The surface covered by this nanobody was a mostly helical, strongly acidic face of a barstar (barnase inhibitor) domain-containing protein from Blautia. Glutamates and aspartates lay there alongside a tyrosine, a histidine and a few small hydrophobic side chains. All structures and binding outcomes here came from computation, and none from experiment.

Target sequence: MQEVYVNGEEFDKAEDVWEYLKEELGLEAGDVGGLYDALTELSDDTKITIDMSQVADDDLLDAMEHMVEVMEEAAGESDYLEVVCIE

Starting nanobody (VHH): QVQLVETGGGLVQAGGSLRLSCAASGSTIFLFPMGWFRQAPGKEREFVATISIRGRRIYYADSVKGRFTISRDNGKNMVYLQMHSLKPEDTAIYYCAATDGPPSRDESEYDYWGQGTQVTVSS

The predicted pose of the binder on its target:
């Protein structure tokens, strides 16, 4: 089982979150298409936790919510993916 | 490549209703927040409504709030704008737009645009 925890408090800006996701998930591109493709191609159980509860910056919060929605779209197409959002 | 085509415009009397549709083509369009903008003759284009990819965030311009409803059907790659209680000041060309970032009221954040559909509201 693969577990990925994204604590928004540890990041200053959206680009840093994308670089983190790219490394943790092995994305070919750090964008919505790359994220969706990687998540829908999973073959092992994966849990991603996105913690936005301590994010004060509105731009970062907007970007992380956008990423969460992409992850939720992917979870609708895969039985391997669980997405947990902490707000 | 994303392509957007608006339909559903036309002539309607004040107080009437109209539903605009935006057909999107492109394999990943369901990953793009979508917006509606409009431009009346002699005016700058203005924000009408925007919706995130799953509807977590929906924003309306104050002038249309309570009268217009934005929605989407990702299975059909469609975005809709349901308009009720139409007024002559709603007369404009309505544009569908898409962004690969968060939903925004700022038109400069949208990279893909349709050609527009005319809505004319007579008194």
């Amino acid at each position: 089982m693969q577990e990925v925890y994204v604590n928004g408090e540890e990041f200053d800006k959206a680009e840093d979150v994308w670089e983190y996701l790219k490394e943790e998930l092995g994305l070919e591109a750090g964008d919505v298409g790359g994220l969706y493709d990687a998540l829908t191609e999973l073959s092992d159980d994966t849990k991603i936790t996105i913690d936005m509860s301590q994010v004060a910056d509105d731009d970062l919060l907007d970007a992380m919510e956008h990423m969460v929605e992409v992850m939720e779209e992917a979870a609708g197409e895969s039985d391997y993916l669980e997405v947990v959002c902490i707000e | 490549q994303v392509q957007l085509v608006e339909t559903g415009g036309g002539l309607v009397q004040a107080g009437g209703s109209l539903r605009l549709s935006c057909a999107a083509s492109g394999s990943t369009i369901f990953l793009f927040p979508m917006g509606w903008f409009r431009q009346a003759p002699g005016k700058e284009r203005e924000f009408v409504a925007t919706i995130s990819i799953r509807g977590r965030r929906i924003y309306y311009a104050d002038s249309v709030k309570g009268r217009f409803t934005i929605s989407r059907d990702n299975g059909k790659n469609m975005v809709y704008l349901q308009m009720h209680s139409l007024k002559p000041e709603d007369t404009a060309i309505y544009y569908c737009a898409a962004t690969d970032g968060p939903p925004s009221r700022d038109e400069s954040e949208y990279d893909y645009w349709g050609q527009g559909t005319q809505v004319t509201v007579s008194s």

Residues were numbered sequentially along each chain, without an antibody numbering scheme. In the starting model, the binder's CDR1 placed Phe30 against target Tyr36, Leu31 against Val32, Tyr36, Val70 and Glu73, and Pro33 against His66. In CDR2, the Ser52 side chain and the backbone of residues 53 to 56 hydrogen-bonded to target Glu69, while Arg54, Arg56 and Arg57 paired with target glutamates. In CDR3, the Asp100 backbone bonded to target His66, and Pro102 rested on Asp62, Ala63 and His66. Each candidate was made from the running best, initially this design.

The modeled complex suggested that T28E+I53V, versus the running best, tightened binding. In CDR1, Thr28 had made no steady contact, and Glu28 now sat near the like charge of target Asp37. In CDR2, the smaller Val53 kept its packing and backbone hydrogen bond with target Glu69 but gave up Val70. These contacts did not explain the gain, and neither mutation was tested alone. Both were carried forward.

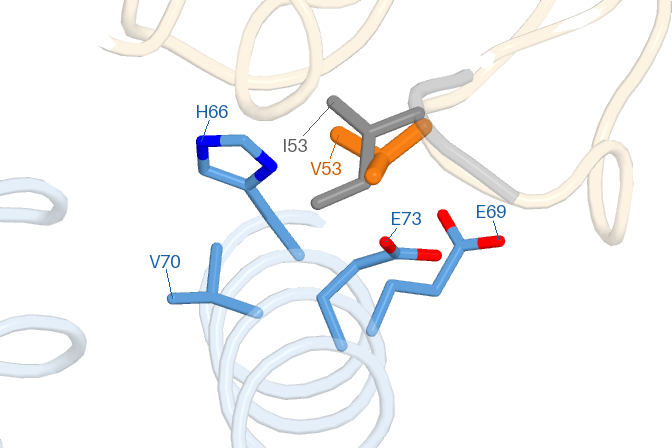
I53V beside target His66, Glu69, Val70 and Glu73, with the old side chain gray, the new one orange and target residues blue. In every panel, a dashed line is a polar contact in that particular model; the text follows the consensus of the predictions, so the two can differ.

The predicted effect of L31H on affinity was strongly detrimental. Leu31 in CDR1 had nestled against target Val32, Tyr36, Val70 and Glu73, whereas the histidine variant could not be placed on the target with confidence. A flat, polar ring was probably a poor substitute for leucine on this largely hydrophobic patch. The mutation was dropped.

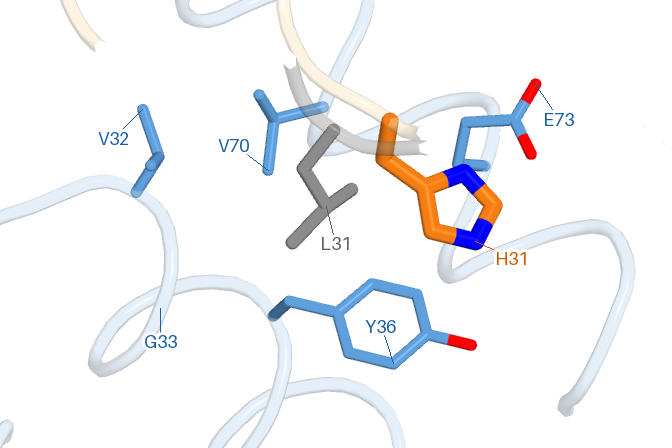
L31H, laid onto the earlier design's pose, near target Val32, Tyr36, Val70 and Glu73.

The computed effect of G55K+R56K on binding, judged against the running best, was a reduction. Both CDR2 residues had made backbone hydrogen bonds to target Glu69, and Arg56 had also packed against it and formed salt bridges with Glu72 and Glu87. Neither lysine held a steady contact, and Val53 lost its bond to Glu69. New backbone bonds from Leu31 and Gly101 to target His66 evidently did not compensate. Extra positive charge was therefore not enough on this acidic face, and the pair was discarded.

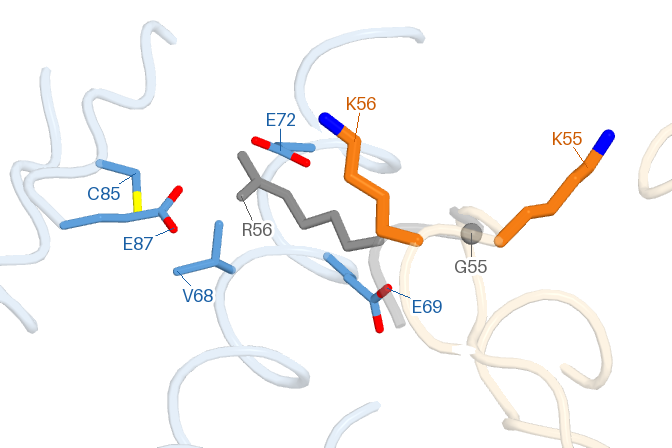
G55K+R56K with target Val68, Glu69, Glu72 and Glu87.

The S52R variant's predicted binding fell far short of the running best. The small hydroxyl of Ser52 in CDR2 had hydrogen-bonded to target Glu69, and with arginine no reliable binding pose emerged. The charge was complementary, but the long side chain probably had no room where the loop closed around the glutamate. Serine stayed.

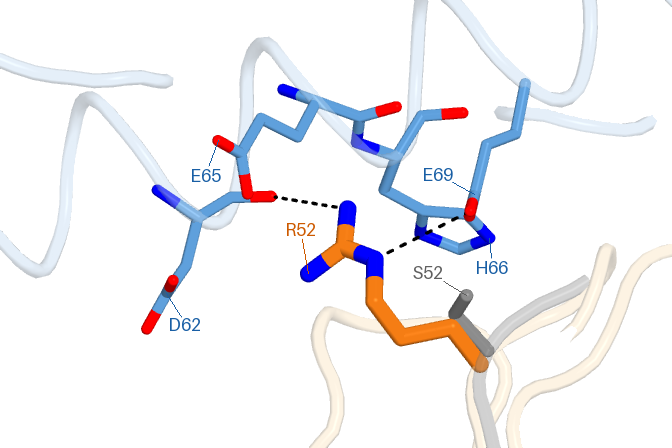
S52R among target Asp62, Glu65, His66 and Glu69.

Modeling suggested that G101N left binding about unchanged. Gly101 in CDR3 had only grazed target His66, and asparagine did the same. The position could apparently accept a side chain, but the amide found no useful partner. The running best was retained.

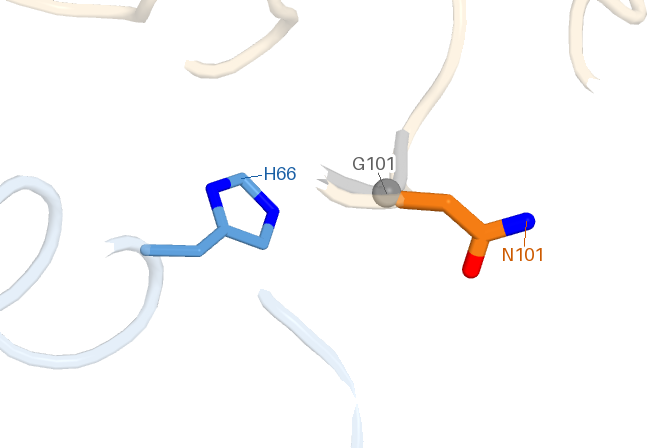
G101N next to target His66.

For P33H+G101H, the expected effect on affinity was severely detrimental. Pro33 in CDR1 had rested against target His66, which Gly101 merely brushed, and the double mutant had no dependable placement. Since position 101 had tolerated asparagine, losing the compact, rigid proline was the likelier cause, although the pair did not isolate it. Neither mutation was kept.

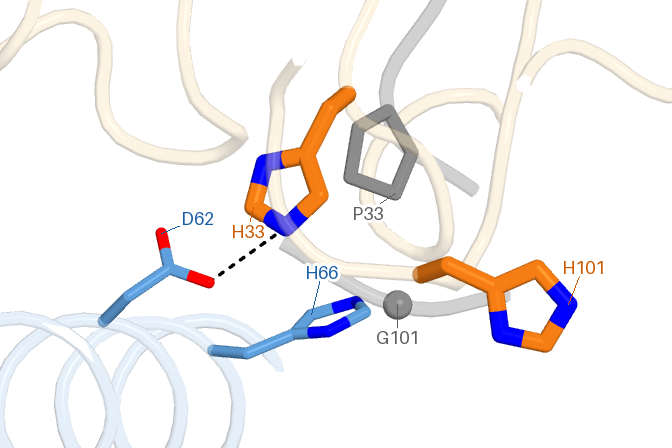
P33H+G101H near target Asp62 and His66.

Judged against the running best, the predicted effect of F30K was neutral. Phe30 in CDR1 had packed against target Tyr36, and lysine preserved that packing, presumably through its methylene chain, while adding a hydrogen bond to the tyrosine. Binder Glu28 no longer lay close to Asp37, and Leu31 traded its Glu73 contact for a backbone bond to His66. An aromatic ring seemed optional here, but with no net gain Phe30 remained.

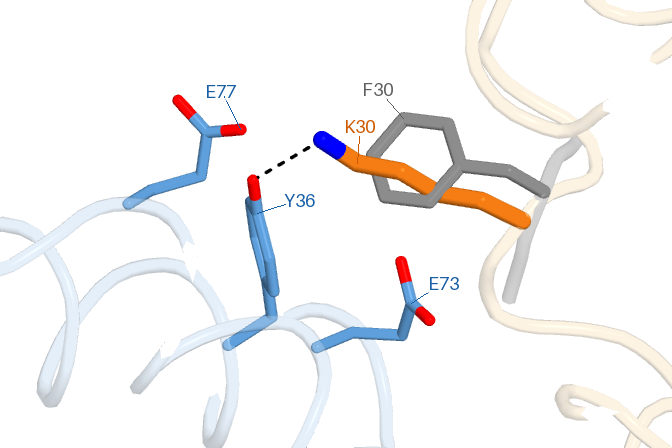
F30K with target Tyr36, Glu73 and Glu77.

In the model, the D100E variant's binding outperformed the running best. Asp100 in CDR3 had made a backbone hydrogen bond to target His66. Glu100 scarcely reached that residue, which instead bonded to the backbone of binder Leu31. With the charge unchanged, the extra methylene may have let the loops settle differently, though this exchange of bonds did not clearly explain the gain. D100E joined the running best.

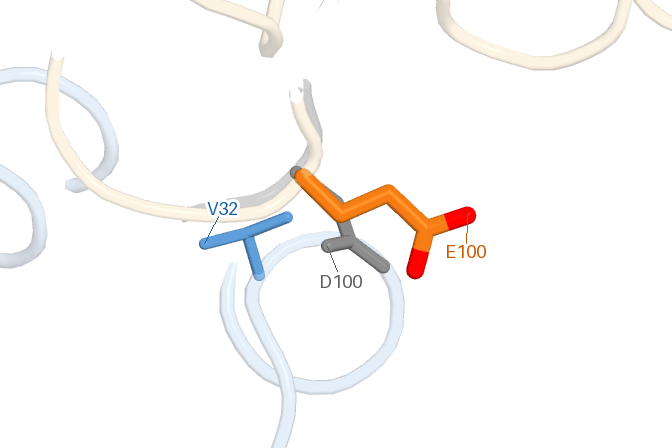
D100E beside target Val32.

The modeled complex indicated that R56P loosened binding greatly. Arg56 had supplied packing and a backbone bond to target Glu69, along with salt bridges to Glu72 and Glu87. Proline made only glancing contact with Glu69, and neighboring Gly55 lost its bond too. Proline has no backbone NH and restricts loop geometry, so it probably disrupted the CDR2 turn. New contacts from Arg57 to target Glu65 and from Gly101 to His66 did not rescue the candidate, which was set aside.

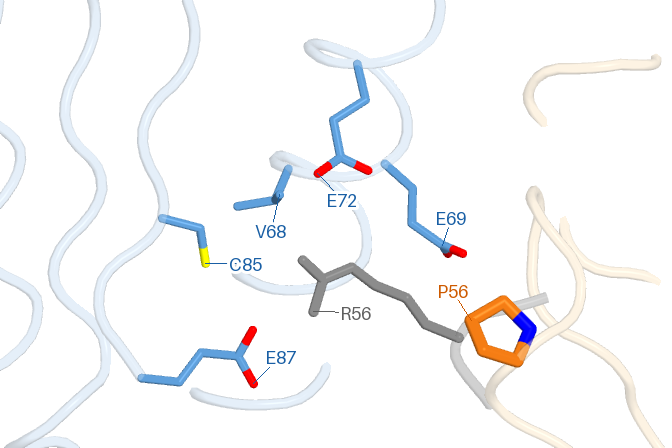
R56P with target Val68, Glu69, Glu72 and Glu87.

The computed effect of L31F on affinity was heavily detrimental. Phenylalanine still lay against target Val32 and Tyr36 and newly touched Gly33, but it lost leucine's contacts with Val70 and Glu73 and the backbone bond to His66. Together with the histidine result, this suggested that the site required leucine's branched shape, and that hydrophobicity alone was insufficient. Leu31 stayed.

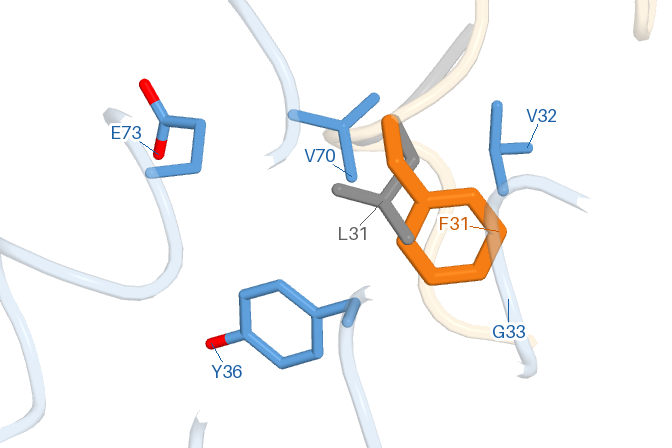
L31F near target Val32, Gly33, Tyr36, Val70 and Glu73.

The predicted effect of S52A+G101S, relative to the running best, was a reduction in binding. Alanine removed the hydroxyl that had bonded to target Glu69, Ser101 skimmed His66 just as glycine had, and binder Leu31 lost its backbone bond to His66. The missing hydroxyl was the most plausible cause, although the mutations were not separated. Both were dropped.

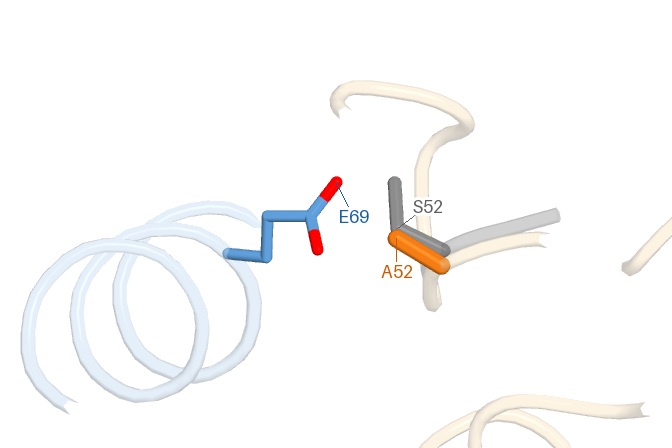
S52A facing target Glu69.

The E100Y+G101S variant's modeled binding underperformed the running best by a wide margin. Tyr100 packed against target Val32, where glutamate had only grazed His66, and Ser101 remained peripheral. Binder framework residue Asn74 also gained a hydrogen bond to target Glu73. These added contacts did not explain the loss, although the bulky ring may have shifted how the binder sat. The pair was not kept.

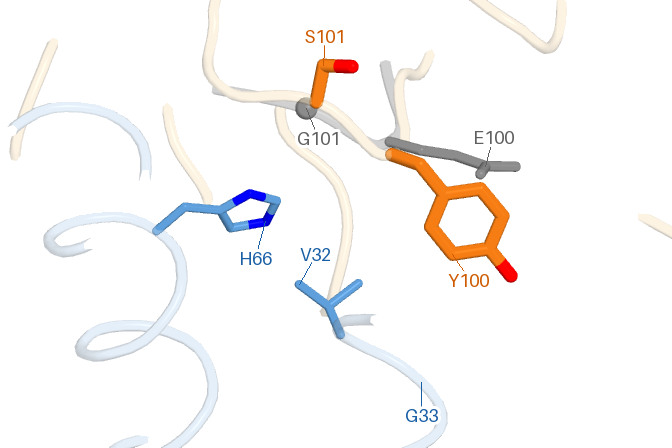
E100Y+G101S with target Val32, Gly33 and His66.

The model suggested that I29V+G101F tightened binding relative to the running best. Position 29 in CDR1 had no steady target contact before or after, and Phe101, like glycine, hardly met His66. The differences appeared in their neighbors: Pro102 gained packing against target His66, and the backbone bond to that histidine passed from Leu31 to Glu100, which also approached the like charge of target Asp31. The benefit was probably indirect, through loop shape, and could not be assigned to either mutation. Both were carried forward.

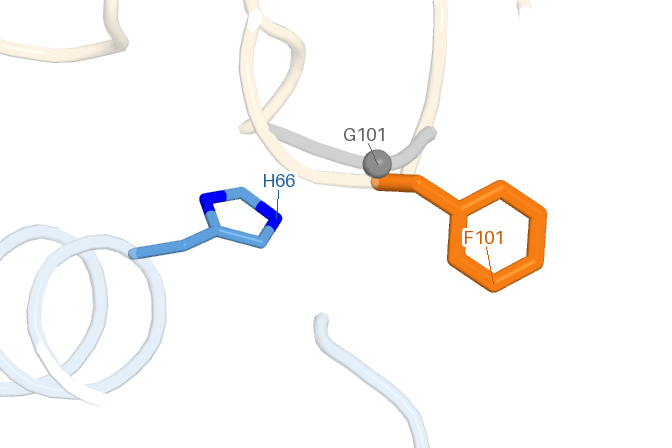
G101F next to target His66.

The expected effect of R56W on affinity was beneficial. Tryptophan gave up arginine's salt bridges to target Glu72 and Glu87 and its backbone bond to Glu69, and lay across Val68, Glu69 and Glu72 instead. Binder Arg54 also lost its Glu72 salt bridge, and Gly55 its Glu69 bond. Exposed salt bridges compete with water and often contribute little, so covering the valine and the glutamates' carbon chains with a broad ring may have been worth more. Neither lysine nor proline had provided such coverage. R56W entered the running best.

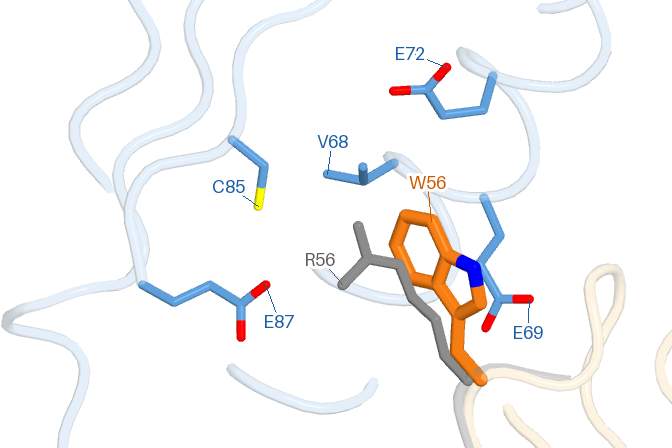
R56W with target Val68, Glu69, Glu72 and Glu87.

Against the running best, the computed effect of F30L+P33F was a large reduction in binding. These CDR1 positions had packed against target Tyr36 and His66, respectively, and the variant's placement became uncertain. Position 30 had accepted lysine, while both candidates that replaced Pro33 with an aromatic residue lost a reliable pose. That pointed toward the proline, without proving it. The pair was discarded.

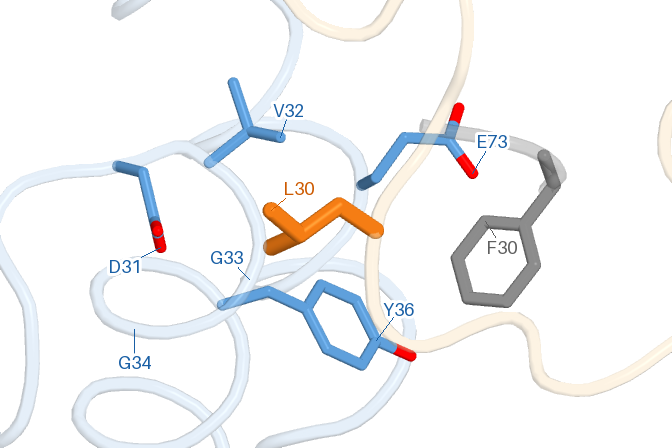
F30L, laid onto the earlier design's pose, near target Val32, Gly33, Tyr36 and Glu73.

The E28W+R54H variant's predicted binding trailed the running best. Trp28 replaced the like-charge approach to target Asp37 with a hydrogen bond to it and packing against Gly33 and Asp37. His54 in CDR2 kept its hold on Glu69, but lost arginine's packing against Glu72 and Glu73 and made only a hydrogen bond in place of the Glu73 salt bridge. Binder Val53 and Glu100 also lost their backbone bonds, while Phe30 and Leu31 gained contacts. The losses in CDR2 may have outweighed the gains in CDR1, and neither mutation was retained.

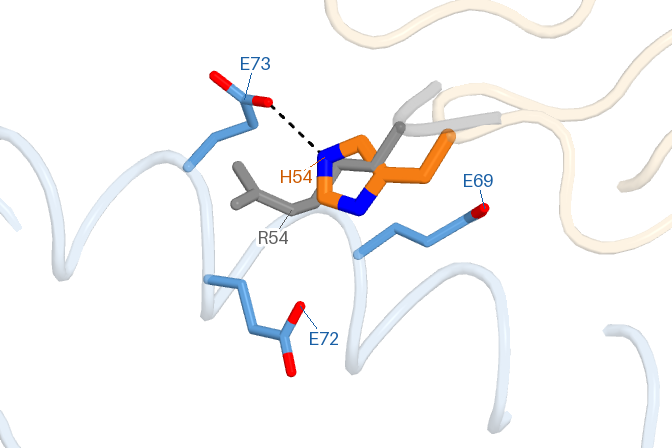
R54H with target Glu69, Glu72 and Glu73.

The modeling suggested that L31G+S52M loosened binding drastically. Glycine removed the side chain that had packed against target Val32, Tyr36 and Glu73, and methionine replaced the hydroxyl bonded to Glu69 with a longer, nonpolar group. No convincing pose was found. Given the earlier results at both positions, either mutation might have been responsible, and both were dropped.

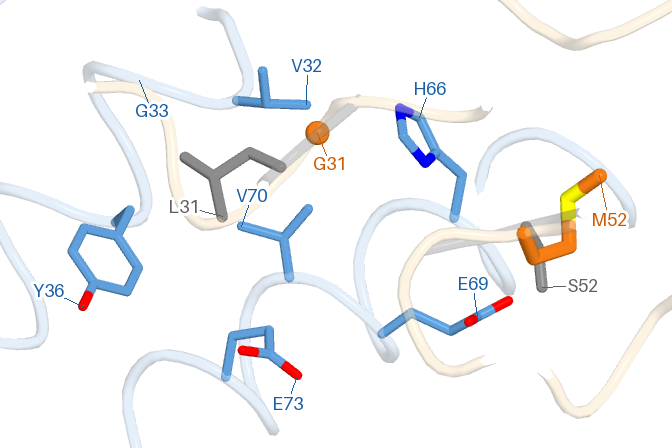
L31G+S52M, laid onto the earlier design's pose, with target Val32, Tyr36, His66, Glu69 and Glu73.

The best design overall carried T28E+I29V+I53V+R56W+D100E+G101F. It was predicted to bind far better than the starting nanobody, and its interface was modeled with confidence.

Final nanobody: QVQLVETGGGLVQAGGSLRLSCAASGSEVFLFPMGWFRQAPGKEREFVATISVRGWRIYYADSVKGRFTISRDNGKNMVYLQMHSLKPEDTAIYYCAATEFPPSRDESEYDYWGQGTQVTVSS

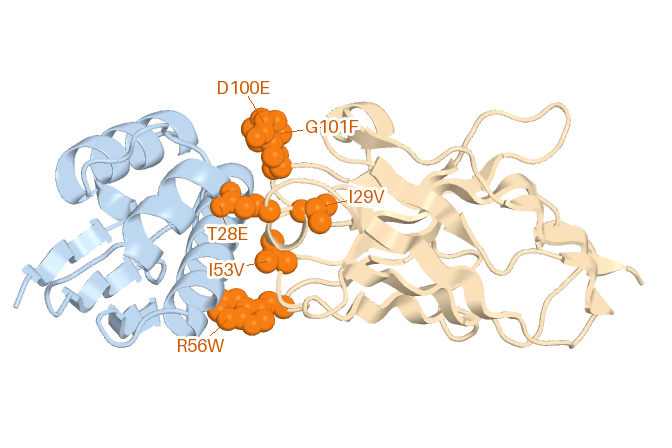
The whole final complex, with the target pale blue, the binder pale orange and side chains that differ from the start as orange spheres.

The predictions favored a binder that gripped target Glu69 with a small hydroxyl at position 52 and the backbone of residues 53 and 54. Beside these, they favored a broad aromatic side chain at 56 over target Val68, Glu69 and Glu72, with arginines retained at 54 and 57 to pair with Glu73 and Glu65. Target Val32 and Tyr36 were best met by leucine at 31, supported by Phe30 and Phe32. Target His66 was flanked by prolines at 33 and 102, and glutamate was preferred to aspartate at 100. Positions 30 and 101 allowed some variation, and Arg57, Phe32 and Pro102 were never tested.

The predictions disfavored rings or glycine at 31, long side chains or loss of the hydroxyl at 52, aromatic replacements for Pro33, lysines at 55 and 56, proline at 56 and tyrosine at 100, although several of these were seen only in pairs. Despite the target's acidity, close shape fit and an intact grip on Glu69 appeared to matter more to predicted affinity than added positive charge.